# Swapping side chains on a minibinder for a Pseudomonas repeat protein

A phenylalanine sits amid a run of acidic residues on the target, a tetratricopeptide repeat protein from Pseudomonas, placing an aromatic ring beside concentrated negative charge.

The target sequence, possibly one domain of the protein: MTTKLKIARNHLEHGRLSSALKILKPLSEAGNAEAMFLHSTFSIAKTENDEEFDSRRLTLLKKSADLGFPEAIYELAVCYDTGDLVDQDQEHAAKLFEKACIGGFPHAEFMHGLNLYYGYHGITRDENAGLKLIRRAQEAGVPEAHEFLEKIS

The starting minibinder, 87 residues long: MEREELRAALESIIRRFSILARRIDNGNDAAYRLYFQKFDVFLFYIYFFFRLISRSSSDDDDEFISRFRAALKLRRSIRRRLRVDDD

Predicted structure:
């Protein structure tokens, strides 16, 4: 399972979309949350129009997020934060960033950490908890977390 | 980084993606993929830096988010149209 997903990710990185889909489609249909997420990130040229891709991407992101895949929860949070694919709802986005943070996704740790540090979007301010998460995001390689920590030191 | 610098950077990416979207059907897929990847990473940094400096509600923040949403739509259109490598 993990080996197949690593191969599919390598195909996506090199633009081998048909090869990636051959791996991802049966896994997605079998309920694999990471496969659903990965399939949400691309379309094969001339097989869909923009509206069809938008609809399929949102459906797959929601299904993957409902199954708890942290990167899907994070990308769905960005959708709500910006109003991309869904009506904008930054408080709902903040809850999704928290959920993805609990799942260990580093960019979500940074986003939730910021919301905690400043008390944004319905998150009760907790500066120390926010800093702890931002430091964890820095350790995980999130460059913006490094920039934030430098500026406040 | 200041709001105006972030806004200018975002608009630069939107323009580059718009040009790419118009040209992609006629060009070499590998070169377009590398070009897209470069600015896709940069778009991500712009979003995070915006969240670093933004308040939760202001007219300037709303305008930035609207433009960022436009960039995301272009991003998906480009990703839909990038050609696959030959097997």
């Amino acid at each position: 399972m993990t080996t197949k997903l690593k191969i599919a990710r390598n195909h996506l990185e090199h633009g081998r979309l048909s090869s990636a889909l051959k791996i991802l489609k049966p896994l997605s249909e079998a309920g694999n949350a990471e496969a659903m997420f990965l399939h949400s990130t691309f379309s094969i040229a001339k097989t869909e129009n923009d509206e069809e891709f938008d609809s399929r991407r949102l459906t797959l992101l929601k299904k993957s997020a409902d199954l708890g895949f942290p990167e899907a929860i994070y990308e769905l949070a960005v959708c709500y934060d910006t109003g991309d694919l869904v009506d904008q709802d930054q408080e709902h986005a903040a809850k999704l960033f928290e959920k993805a943070c609990i799942g260990g996704f580093p960019h979500a740790e940074f986003m939730h950490g910021l919301n905690l540090y400043y008390g944004y979007h319905g998150i009760t301010r907790d500066e120390n908890a926010g800093l702890k998460l931002i430091r964890r995001a820095q350790e995980a390689g999130v460059p913006e977390a490094h920039e934030f920590l430098e500026k406040i030191s | 980084m200041e709001r105006e610098e972030l806004r200018a950077a975002l608009e630069s990416i939107i323009r580059r993606f718009s040009i790419l979207a118009r040209r992609i059907d006629n060009g070499n897929d590998a070169a377009y993929r590398l070009y897209f990847q470069k600015f896709d990473v940069f778009l991500f940094y712009i979003y995070f830096f915006f969240r670093l400096i933004s308040r939760s509600s202001s007219d300037d923040d709303d305008e930035f988010i609207s433009r960022f949403r436009a960039a995301l739509k272009l991003r998906r259109s480009i990703r839909r149209r990038l050609r696959v490598d030959d097997d």

Every structure and outcome here is a computed prediction, and none is a laboratory measurement. Each trial modifies the best design so far, called the working design.

## Trial 1: Arg80Lys and Val84Thr

Q: What do Arg80Lys in binder helix 3 and Val84Thr in the following loop do?

A: Computed binding goes down sharply, with no reliable placement for the binder. Arg80 normally forms a salt bridge with target Asp50, hydrogen-bonds to the Glu48 backbone and lies against Phe53, while Val84 meets target Leu17. Lysine keeps the charge but may lack the needed hydrogen-bonding geometry, though either swap could be responsible.

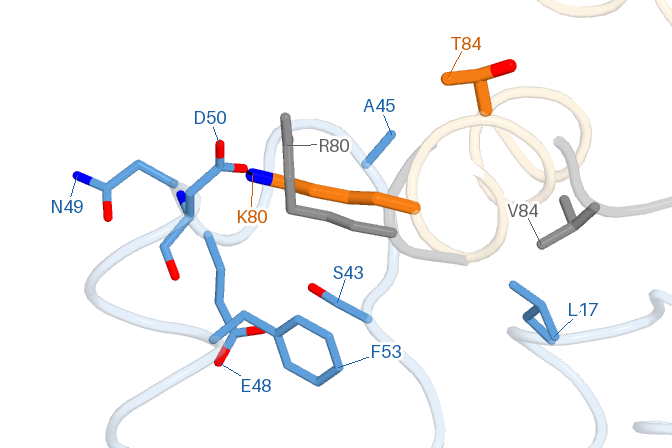
Arg80Lys and Val84Thr, with old side chains gray, new ones orange, and target residues including Leu17, Asp50 and Phe53 blue. In every panel, a dashed line is a polar contact in that particular model; the text goes by what most predictions agree on, which may be fewer bonds.

## Trial 2: Arg79Gln, Leu82His and Asp87Asn

Q: How do Arg79Gln and Leu82His in helix 3 fare with Asp87Asn at the binder's end?

A: They rank far worse, leaving the binder's position uncertain. Arg79 ordinarily hydrogen-bonds to the backbone of target Thr41, while Leu82 and Asp87 only graze the target. These contacts do not single out a cause.

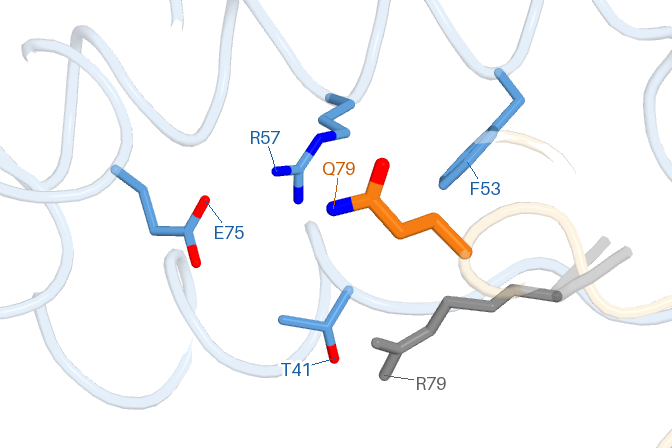
Arg79Gln with target Thr41, Phe53, Arg57 and Glu75.

## Trial 3: Ser54Arg and Val84Gln

Q: What follows from the binder loop swaps Ser54Arg and Val84Gln?

A: The pair is predicted to diminish binding greatly, and no dependable complex emerges. The working design has a backbone hydrogen bond linking Ser54 to target Tyr120, and Val84 against target Leu17. A bulky arginine might disturb its loop, but that effect is not isolated.

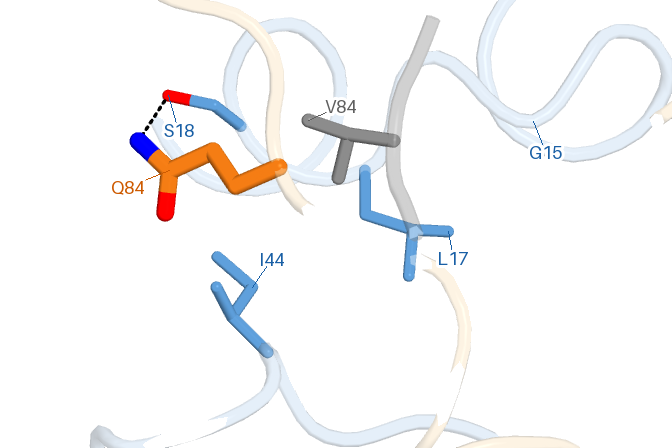
Val84Gln with target Gly15, Leu17, Ser18 and Ile44.

## Trial 4: Phe48Leu, Leu82Ser and Arg83Glu

Q: What if Phe48Leu in helix 2 accompanies Leu82Ser and Arg83Glu?

A: This is predicted to be severely damaging, with no convincing fit. Binder Phe48 normally nestles among target Tyr74, His107, Phe110, Met111 and Glu144, whereas Leu82 and Arg83 make glancing contact. Leucine plausibly fills that aromatic pocket less well.

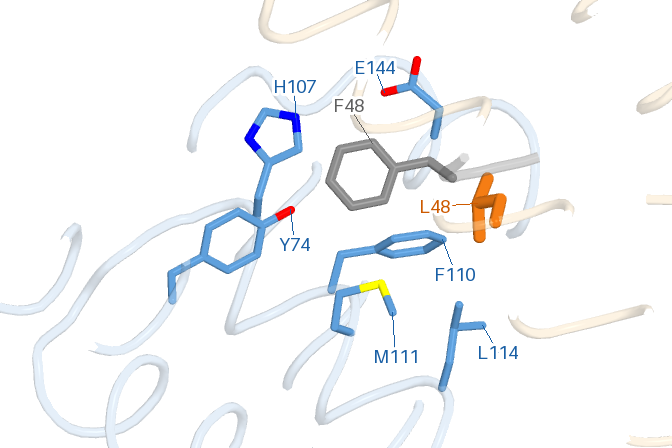
Phe48Leu with target Tyr74, His107, Phe110 and Met111.

## Trial 5: Arg33Pro, Phe49Tyr and Arg79Val

Q: How do Arg33Pro and Phe49Tyr in helix 2 fare with Arg79Val?

A: They are predicted to boost binding, and all three enter the working design. Val79 trades arginine's hold on target Thr41 for packing against Phe42 and Phe53, rings that suit a nonpolar side chain. Pro33 gives up contact with target His14 and Gly15, while Tyr49 still meets target Glu147. Binder Tyr45 also leaves target Pro143. The new packing may explain the gain, but no swap earns sole credit.

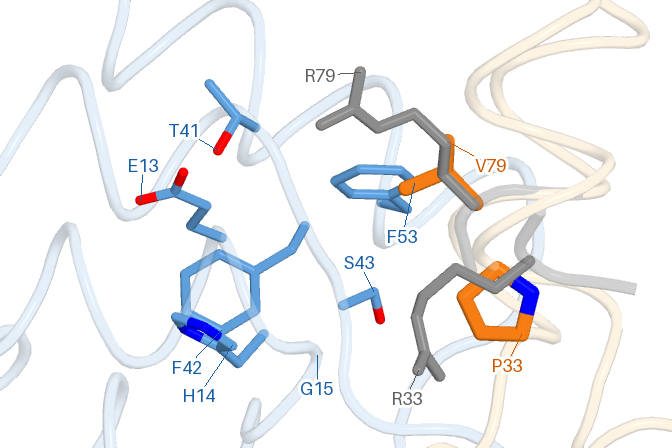
Arg79Val and Arg33Pro with target His14, Gly15, Thr41, Phe42 and Phe53.

## Trial 6: Tyr47Leu and Arg51Asn

Q: What do Tyr47Leu and Arg51Asn do in helix 2?

A: The variant ranks far worse and docks differently. Tyr47 packs against target Val78, Thr82 and Met111 and hydrogen-bonds to Asp81, whereas leucine only brushes Asp81 and Gln90. Asn51 meets target Tyr120, forfeiting arginine's salt bridge to Asp81 and hydrogen bond to Asn115. Losing both bonds to Asp81 probably loosens this helix.

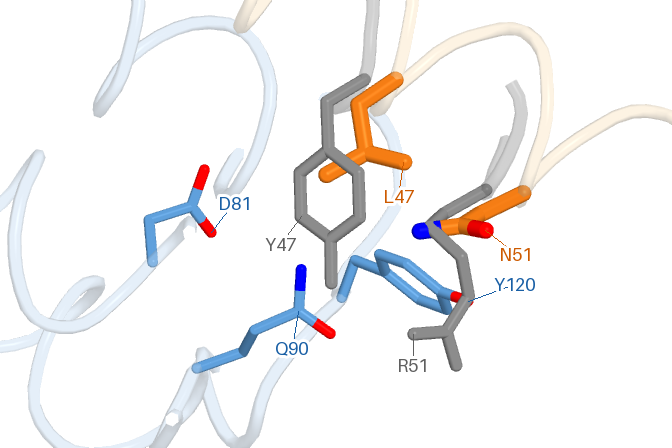
Tyr47Leu and Arg51Asn with target Asp81, Gln90 and Tyr120, the old binder overlaid on the new pose.

## Trial 7: Arg76His, Arg80Met and Asp85Lys

Q: What happens with Arg76His and Arg80Met in helix 3, plus Asp85Lys in the tail?

A: Computed binding drops steeply, and the placement becomes unreliable. Arg76 normally forms salt bridges with target Asp54 and Asp84, and Arg80 with target Asp50, while Asp85 makes little contact. Methionine and a mostly neutral histidine probably cannot satisfy these acids.

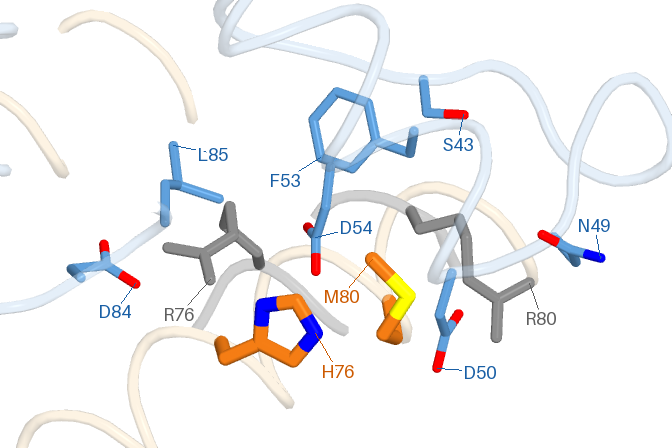
Arg80Met and Arg76His with target Asp50, Phe53, Asp54 and Asp84.

## Trial 8: Arg51Leu, Arg76Gln and Leu82Phe

Q: How does the binder respond to Arg51Leu, Arg76Gln and Leu82Phe?

A: It ranks much worse and finds no clear position. Neutral replacements cannot make the salt bridges from Arg51 to target Asp81 or from Arg76 to target Asp54 and Asp84, so both helices may lose their grip. The original Leu82 only skims target Ala45.

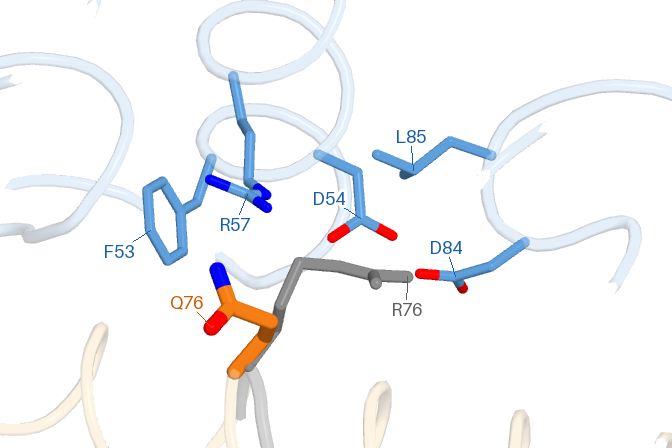
Arg76Gln overlaid on the earlier pose, with target Phe53, Asp54 and Asp84.

## Trial 9: Ser54Tyr, Arg76Leu and Val79Ile

Q: What comes of Ser54Tyr, Arg76Leu and Val79Ile?

A: They are predicted to be highly damaging, leaving the complex unresolved. Leucine might mimic Arg76's packing against target Phe53 and Leu85, but not its charge. Extra bulk at binder position 54, near target Tyr120, or 79, beside target Phe42, could also contribute.

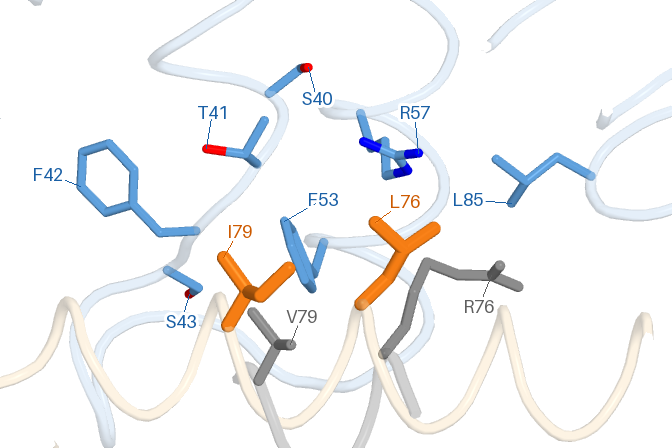
Arg76Leu and Val79Ile overlaid on the earlier pose, with target Phe42, Phe53 and Leu85.

## Trial 10: Leu52Asp and Phe68Trp

Q: What if Leu52Asp in helix 2 joins Phe68Trp in helix 3?

A: Computed binding goes far down, and the binder shifts. Position 52 moves from target Phe148 to Tyr118, and Trp68 retains little of phenylalanine's contact with target Thr82. Binder Tyr47 loses target Val78 and Thr82, and Phe48 loses target Tyr74. Some new packing forms, but binder Asp40 approaches the similarly charged target Glu75. Added charge and bulk seem to unseat the nonpolar contacts.

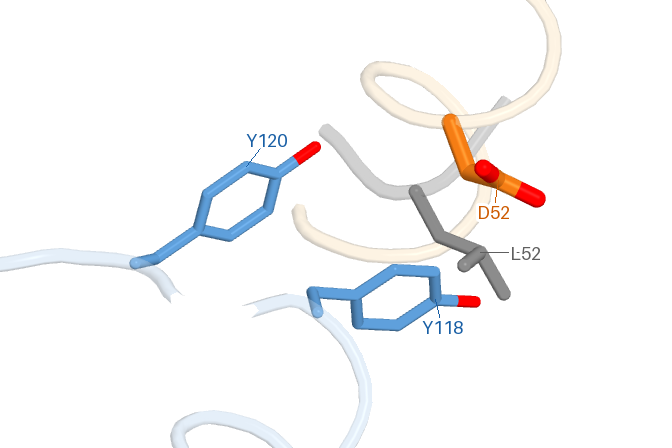
Leu52Asp with target Tyr118 and Tyr120, the old binder overlaid on the new pose.

## Trial 11: Leu52Ile, Ile65Lys and Arg80Glu

Q: How do Leu52Ile, Ile65Lys and Arg80Glu fare?

A: They are predicted to diminish binding severely, with no trustworthy docking. Glutamate would put negative charge where Arg80 pairs with target Asp50, making repulsion likely. The other swaps may disturb Leu52's packing against target Phe148 and Ile65's against target Thr82.

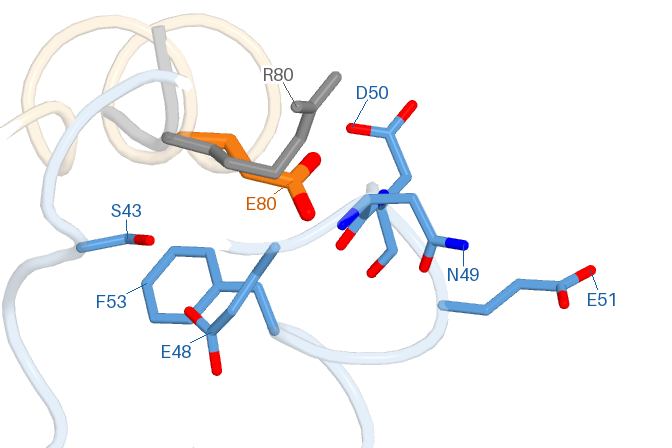
Arg80Glu overlaid on the earlier pose, with target Glu48, Asp50 and Phe53.

## Trial 12: Arg51Pro and Leu82Lys

Q: What is the effect of Arg51Pro with Leu82Lys?

A: The design ranks far worse and cannot be placed with confidence. Proline cannot reproduce Arg51's bonds to target Asp81 and Asn115, and it may distort helix 2. That seems a likelier cause than altering Leu82's faint contact with target Ala45.

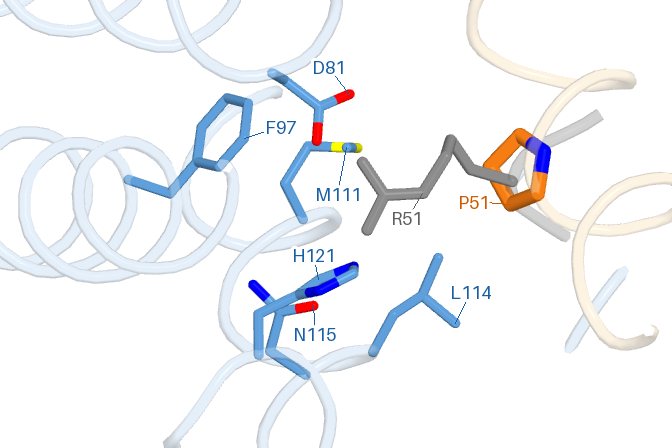
Arg51Pro overlaid on the earlier pose, with target Asp81, Met111 and Asn115.

## Trial 13: Tyr49His and Arg76Tyr

Q: What do Tyr49His and Arg76Tyr bring?

A: Computed binding falls heavily, and the binder's orientation is unclear. Tyrosine at 76 offers a ring to target Phe53 but no charge for Asp54 and Asp84, probably a poor trade. Changing Tyr49, which rests against target Glu147, may matter too.

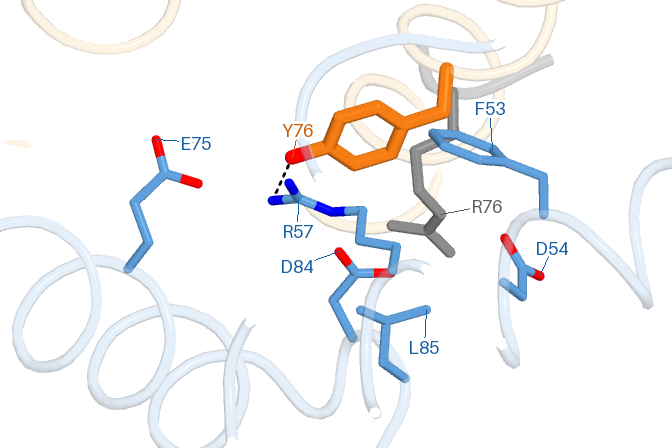
Arg76Tyr with target Phe53, Asp54, Arg57 and Asp84.

## Trial 14: Tyr49Phe, Leu72Gly and Arg76Lys

Q: Where do Tyr49Phe, Leu72Gly and Arg76Lys leave the design?

A: It ranks much worse, without a settled fit. Position 49 returns to its starting residue. Lysine stays positive but may not span target Asp54 and Asp84 as arginine does. Glycine also removes Leu72's packing against target Asp84 and could weaken helix 3, so the cause remains open.

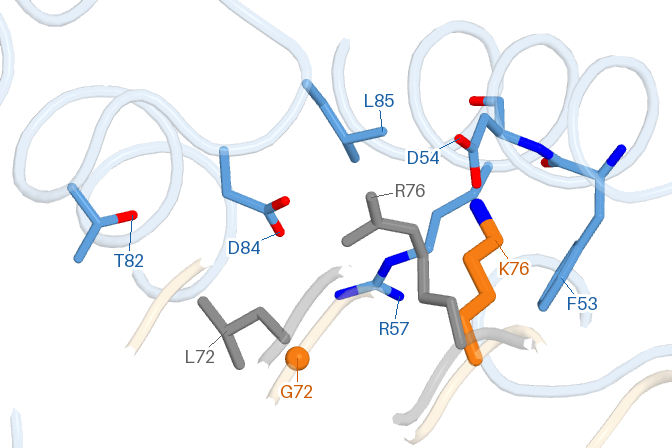
Arg76Lys and Leu72Gly overlaid on the earlier pose, with target Asp54, Asp84 and Leu85.

## Trial 15: Arg76Glu and Val84Ser

Q: What results from Arg76Glu and Val84Ser?

A: The pair is predicted to be very damaging, giving no reliable complex. Target Asp54 and Asp84, the partners of Arg76, would probably repel glutamate. Serine also offers less surface where binder Val84 meets target Gly15.

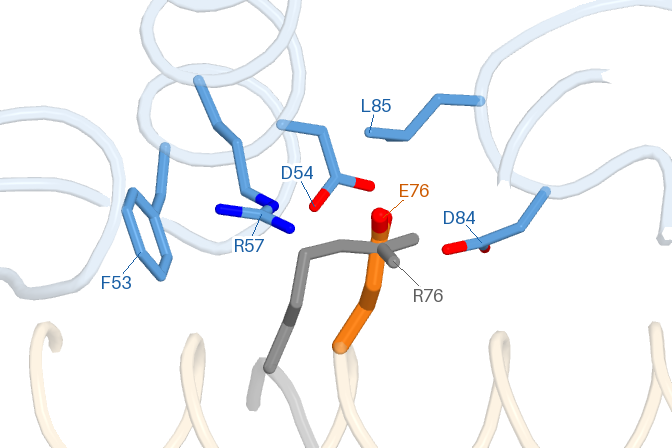
Arg76Glu overlaid on the earlier pose, with target Asp54, Arg57 and Asp84.

## Trial 16: Arg83Gly and Val84Gln

Q: What do Arg83Gly and Val84Gln do in the binder's tail?

A: Computed binding goes up, and both enter the working design. Arg83 sits near the positive target Lys46, whereas glycine removes that likely repulsion and makes a backbone-to-backbone hydrogen bond with target Ala45. Gln84 only brushes target Gly15 and Leu17, and binder Arg55 loses a backbone hydrogen bond to target Tyr120. The contacts point to glycine, though it is not tested alone. Val84Gln also appears in trial 3, suggesting that its companion swaps matter.

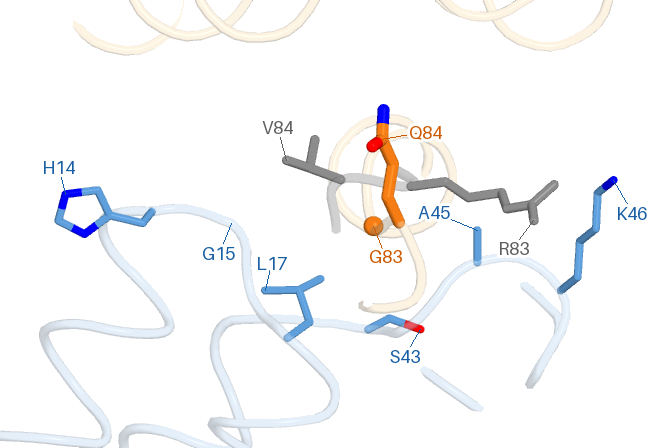
Arg83Gly and Val84Gln with target Gly15, Leu17, Ala45 and Lys46.

## Arg33Pro, Phe49Tyr, Arg79Val, Arg83Gly and Val84Gln together

The overall best design carries these swaps from trials 5 and 16. It ranks far better than the start, and its interface is predicted with confidence.

Its sequence: MEREELRAALESIIRRFSILARRIDNGNDAAYPLYFQKFDVFLFYIYFYFRLISRSSSDDDDEFISRFRAALKLRRSIVRRLGQDDD

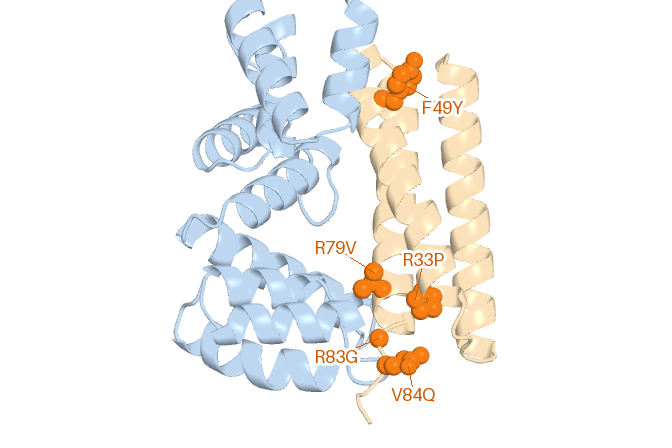
The final complex, with the target pale blue, the binder pale orange and side chains that differ from the start as orange spheres.

## What this target wants from a binder

Because every trial combines swaps, preferences at single positions are inferences. The predictions favor arginines facing the target's aspartates: binder Arg51 for Asp81, Arg76 for Asp54 and Asp84, and Arg80 for Asp50. Arginine combines charge, forked hydrogen bonding and a long surface for packing. Every variant replacing one of these ranks far worse, even with lysine.

On helix 2, they favor aromatic Tyr47 and Phe48 around target Met111, and nonpolar Leu52 against target Phe148. On helix 3, they favor nonpolar Ile65, Phe68 and Leu72 along target Thr82 and Asp84, and compact Val79 against target Phe53. In the best design's tail, Gly83 bonds to the target backbone, and Asp86 hydrogen-bonds to target Leu17, Ser18 and Ser19.

The predictions argue against acids at binder positions 52, 76 and 80, helix breakers at 51 and 72, extra bulk at 54 and 68, and positive charge beside target Lys46.